Engineer: This site on a clan AA aspartic protease from Armatimonas sp. mixes greasy side chains, charged ones and exposed strand backbone. How does a nanobody cover the first while finding partners for the rest?

The target is: MRISGSVSALSAEVTLSLVLSAGNRRDVAFVVDTGFLGALALPEADLERLGWRVFGQTEATLADGSSCTTLVYEARVAWGEGVLRVAALAMGDRPLLGTALLEECHLGIDFTEGGTVQITPLTR

The starting nanobody is: QVQLVESGGGLVQAGGSLRLSCAASGFIRGIDFLYWYRQAPGKEREWVAAIELLYGITEYADSVKGRFTISRDNAKNTVYLQMNSLKPEDTAVYYCYVLNGGGYWGQGTQVTVSA

The predicted pose of the binder on its target:
């Protein structure tokens, strides 16, 4: 299965279907961020509305090099024919897709306005 | 295909210790959570402990908190459940479980705690 999206203002974005605790789905745009080593990050206010449980907390490094404690949610996201359960950090002001979910994928980005963003499994 | 293989079960006297292993093989995208469950004869399978594998966050059922410790060795793709101060009530088949990829259970390993 291929996940796709587009470039807007040089931001590479894809849409993921989040599976809410009630079983319904919500499409959310995520910025693909290869500098983020986690799976997902979302603003805390967004996470509070999704109904996922808090699993714990961890320390995250901010842009100024300092640390903060952030909550970790048990997220559910549609991926291919299934649903993945992954960690989502409650941080930032935009949803981010990180390299932990990109493992064993090819990421293709055409950096022009409206350019294609594609995430496809490596086939070996 | 993902396979989970539990090992380390056995017979032990009350107050003793065992360490269970769950070895994972194969690739599962976003395998961030691994769960230990147990099932005693005539009872439903109950959750025991969980680990979130990216950040190392652990969670325990109240009945085992302070006695059981979950840990991981990412180089071996193996998660451990250290069980101390074992009680006869801990007697069960212990299973590891991951949801991603459609849900995978191991075959289980028997733990028997004699009085």

Analyst: Every structure and outcome here is computed rather than measured. Numbering runs sequentially along each chain, without an antibody scheme. Each mutant is compared with the incumbent, the best design so far.

Engineer: What would you anticipate from Y35R/Y55S in the binder?

Analyst: A large predicted decline, with no reliable pose. Binder Y35 hydrogen-bonds to target E74 and R85, while binder Y55 lies against target T58, V72, A87 and L89. Arginine may repel that R85, and serine is probably too small for the patch.

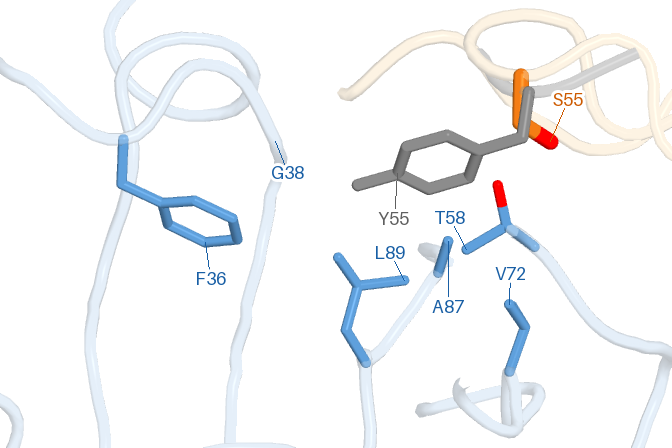
Y55S near target T58, V72, A87 and L89, with the old side chain gray, the new orange and the target blue. These views use one predicted model apiece and draw its polar contacts as dashes; a bond that most other predictions lack is treated as absent in the text.

Engineer: Would D32N/E52M bind less well than the incumbent?

Analyst: Yes, less well in the prediction. Binder M52 adds a contact with target V72, but N32 loses the aspartate's hydrogen bond to target A87's backbone, and binder N100 loses its bond to target R85's backbone. Those losses may outweigh the extra packing.

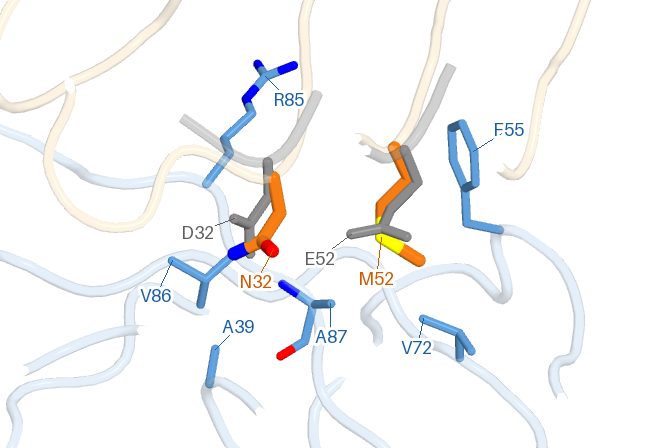
E52M and D32N near target F55, V72, R85 and A87.

Engineer: Is F27L/Y55F stronger or weaker?

Analyst: Much weaker, as modelled. Binder L27 gives up the phenylalanine's contacts with target E103 and E104. The binder's new F55 leaves the tyrosine's patch and only grazes target G38. The hydroxyl may matter, but neither mutation is tested alone.

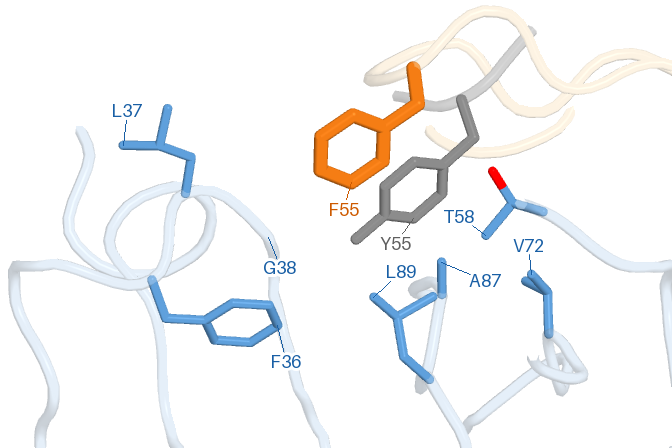
Y55F near target G38, T58, V72 and L89.

Engineer: Any benefit from I51L/N100Q?

Analyst: None; it's a predicted liability. Binder position 51 had little contact to lose. Binder N100 packs against target L84 and R85 and bonds to the latter's backbone, whereas Q100 merely brushes L84. An extra methylene plausibly misplaces the amide.

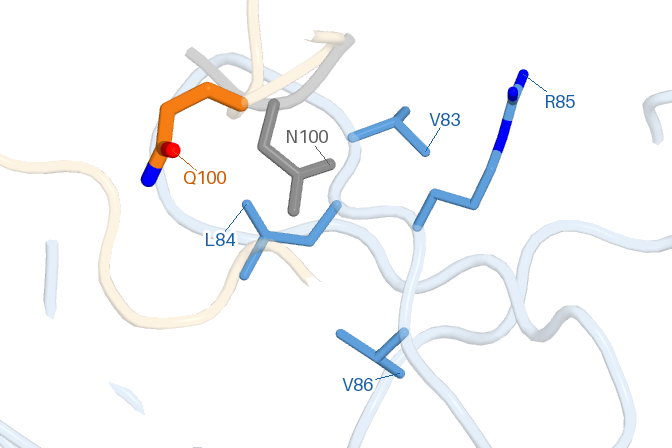
N100Q near target L84 and R85.

Engineer: Would G30R/L99P hurt the binder's grip?

Analyst: No, it's predicted to improve it, and this becomes the incumbent. Binder G30 hardly reached the target, but R30 lies along target L84 and L101 and bonds to A100's backbone. Arginine suits such a spot, with its greasy stem and hydrogen-donating tip. Binder P99 keeps the leucine's contact with target R85 and may stiffen CDR3, so either mutation could contribute.

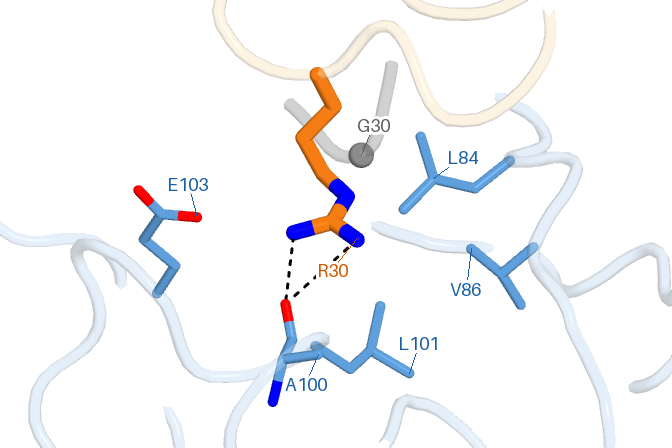
G30R near target L84, A100 and L101, with the old binder laid onto the new pose.

Engineer: What do you expect from D32N/E59I?

Analyst: Essentially no predicted change, so the incumbent stays. Binder D32 now has only glancing contact, and N32 gains a bond to target R85's backbone. Binder I59 trades a salt bridge with target R53 for packing against target F55. Gains and losses may cancel.

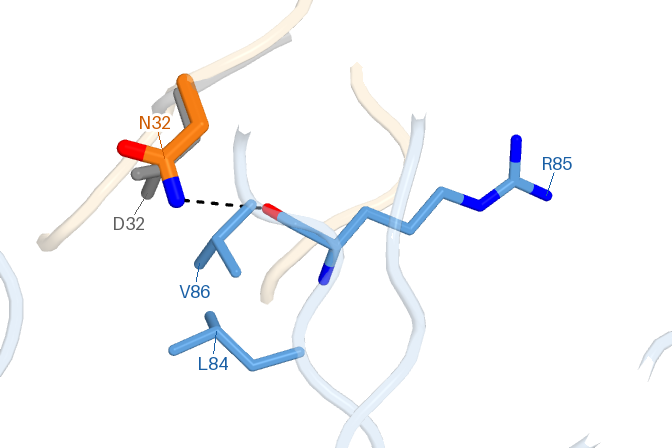
D32N near target L84, R85 and V86.

Engineer: Would F33M/E59F bind less well?

Analyst: Yes, the prediction is weaker. Binder F33 spans target F55, E74, R85, V86 and A87; methionine misses A87 and may fill that space less well than a flat ring. Binder F59 replaces the salt bridge with packing against target R53 and F55, while binder R30 loses its hold on target L84, A100 and L101.

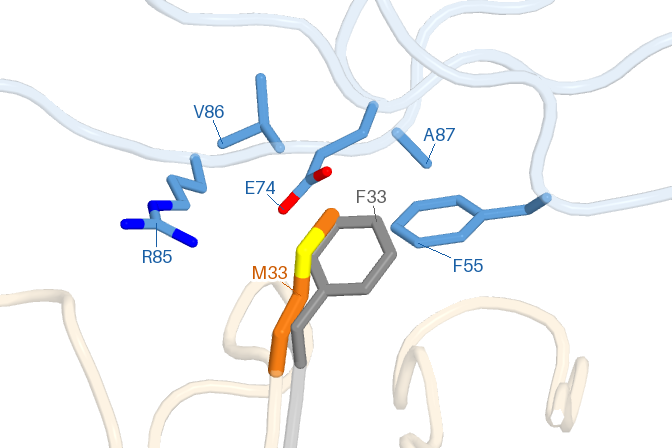
F33M near target F55, E74, R85, V86 and A87.

Engineer: Stronger or weaker for E59I/G101N?

Analyst: Stronger, as computed, making a new incumbent. Binder I59 again packs against target F55. Binder G101 had no lasting contact, but N101 bonds to target V83's backbone through both main chain and side chain. Since E59I appeared in a neutral mutant, this strand pairing is the likelier cause, though it isn't isolated.

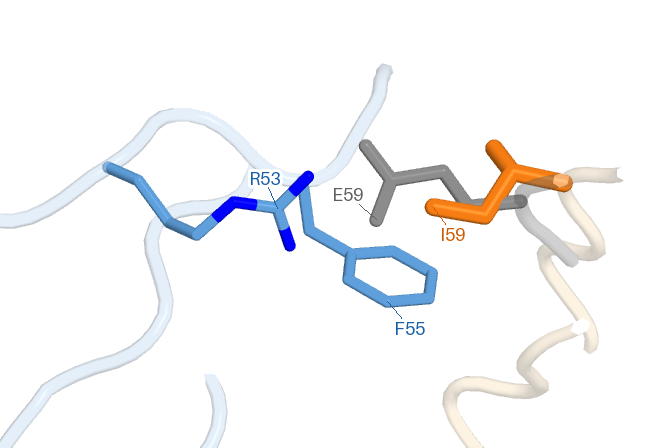
E59I near target R53 and F55.

Engineer: Does R30Y/F33M bring any benefit?

Analyst: None; it's a large predicted liability. Binder Y30 loses arginine's bond to target A100's backbone and just skims E103. Binder M33 again misses target A87, and binder D32 loses its bond there too. Tyrosine probably cannot reproduce arginine's flexible reach.

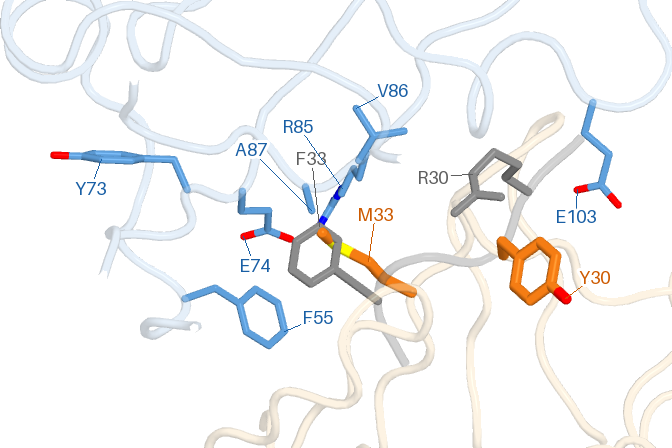
F33M and R30Y near target F55, R85, A87 and E103.

Engineer: Would F33S/A50D hurt the grip?

Analyst: Yes, badly in the model, and the pose shifts. Binder F33 and A50 both sat against target F55, and neither replacement keeps a steady contact. Serine likely leaves a hollow, while aspartate brings charge to a nonpolar surface.

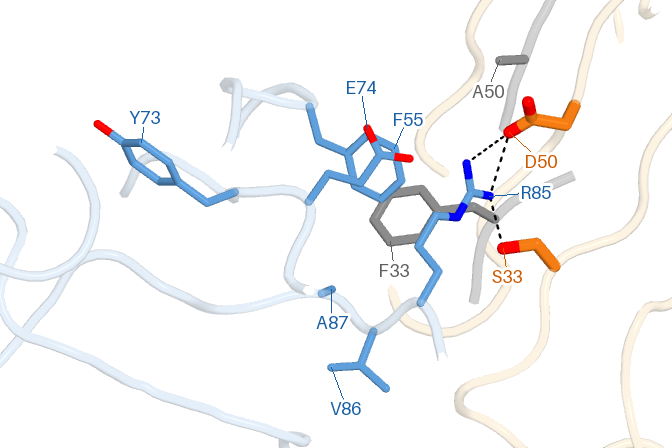
F33S and A50D near target F55, E74 and V86.

Engineer: What would you anticipate from I57V/I59E?

Analyst: Essentially no change in predicted binding, so neither is kept. The shorter binder V57 retains target F55 and G56 but loses V72. Binder E59 swaps packing against target F55 for the old salt bridge with R53. Both arrangements seem workable.

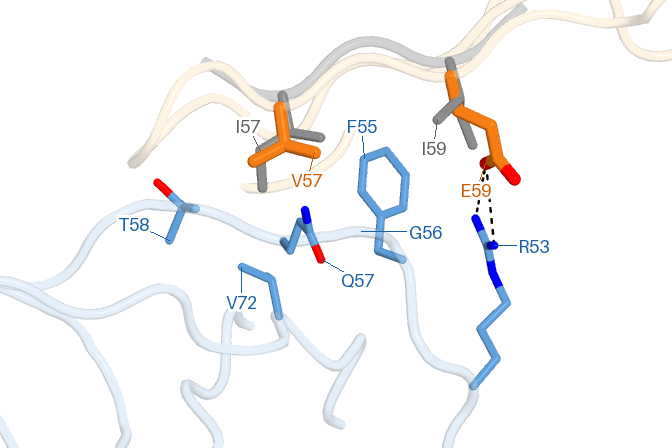
I57V and I59E near target R53, F55, G56 and V72.

Engineer: Would D32N/E52D bind less well?

Analyst: No, it's predicted to bind better, and becomes the incumbent. Binder N32 keeps the bond to target A87's backbone and adds packing there. The shorter binder D52 leaves target A87 but stays against F55, while binder R30 gains bonds to the backbone of target L101 and E103. D32N has also appeared in weaker and neutral mutants, so its value seems to depend on its surroundings.

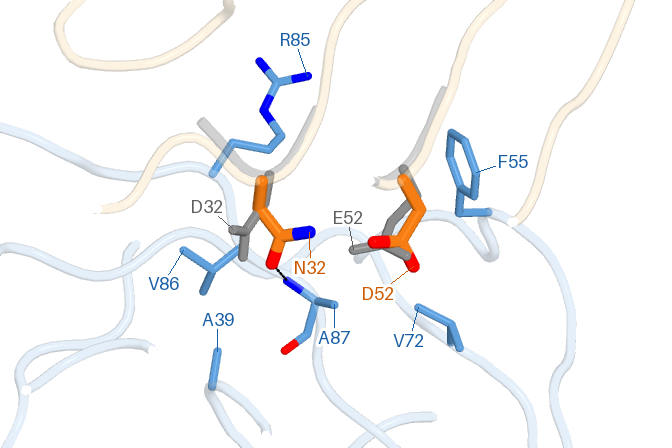
D32N and E52D near target F55, V86 and A87.

Engineer: Which word fits R29W/D52Y, stronger or weaker?

Analyst: Weaker, by a wide predicted margin. Binder R29 lay against target E103 and E104, a natural setting for positive charge, and tryptophan finds no stable contact. Binder Y52 gains target V86 and A87, including a hydrogen bond to backbone, but binder R30 leaves target W79 and L84. The local gain apparently cannot pay for disrupting CDR1.

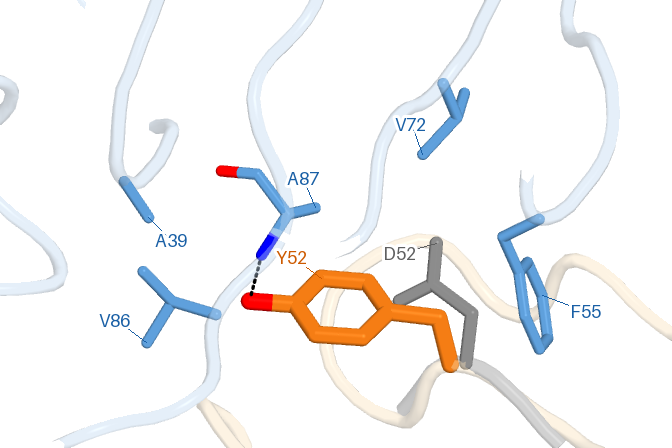
D52Y near target F55, V86 and A87.

Engineer: Any benefit from F33L/Y35Q?

Analyst: None; predicted binding falls sharply and the pose moves. Binder L33 retains only target V86 and A87. Binder Q35 bonds to target R85's backbone, giving up the tyrosine's bond to E74. The two rings may together set how the nanobody sits.

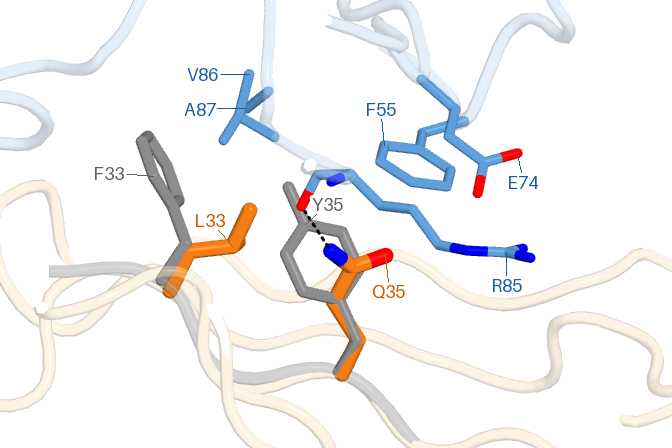
F33L and Y35Q near target F55, E74 and R85, with the old binder laid onto the new pose.

Engineer: Would P99L/N100D hurt the grip?

Analyst: Yes, it's expected to weaken it greatly. Binder L99 still touches target R85, but D100 loses the asparagine's bond to that residue's backbone. Binder R29 also leaves target E103 and E104. Removing proline may loosen CDR3, though the contacts don't establish that.

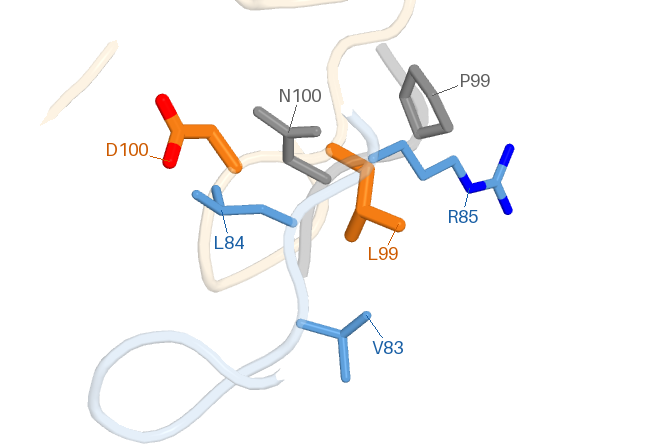
N100D and P99L near target V83, L84 and R85.

Engineer: And what do you expect from I57N/N100D?

Analyst: Essentially no predicted change, so the incumbent stands. Binder N57 trades packing against target V72 for a bond to Q57's backbone. With P99 present, binder D100 keeps the bond to target R85's backbone. That points toward P99L, or its pairing with N100D, as the previous mutant's problem.

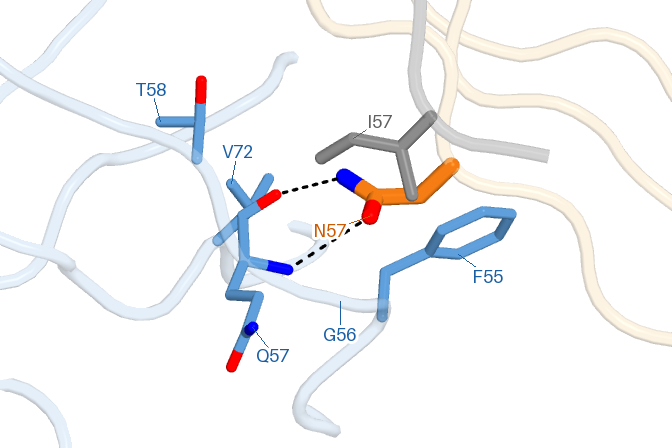
I57N near target F55, G56, Q57 and V72.

Engineer: Which design comes out best overall?

Analyst: The one carrying G30R/D32N/E52D/E59I/L99P/G101N. It has a confidently modelled interface and is predicted to bind far better than the start.

Its sequence is: QVQLVESGGGLVQAGGSLRLSCAASGFIRRINFLYWYRQAPGKEREWVAAIDLLYGITIYADSVKGRFTISRDNAKNTVYLQMNSLKPEDTAVYYCYVPNNGGYWGQGTQVTVSA

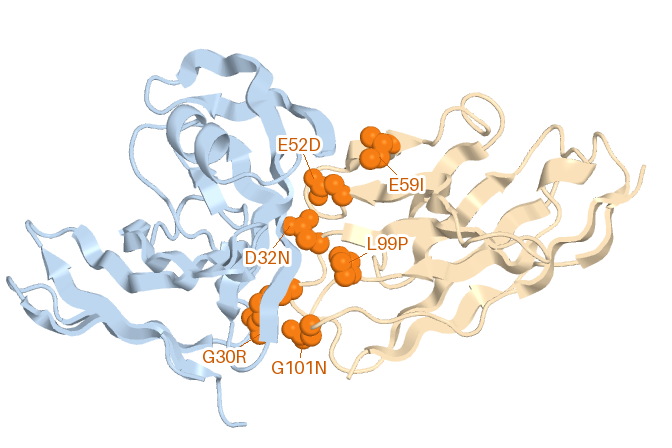
The final complex, target pale blue and binder pale orange, with side chains that differ from the start as orange spheres.

Engineer: So what does this target want from a binder?

Analyst: The predictions favor an aromatic core: binder F33 across target F55 and R85 to A87, binder Y35 bonding to target E74, and binder Y55 against target T58, A87 and L89. Around it, they favor short polar residues at binder 32, 100 and 101 that bond to the backbone of the target's V83 to A87 strand, with proline at binder 99. Arginines suit binder 29 and 30, facing the target's L101 to E104 stretch. Small residues suit binder 50 and 52, while 57 and 59 appear tolerant.

Although these inferences come from paired mutations, the predictions argue against replacing the core rings, exchanging either arginine for an aromatic, lengthening binder 100, or putting charge at binder 50.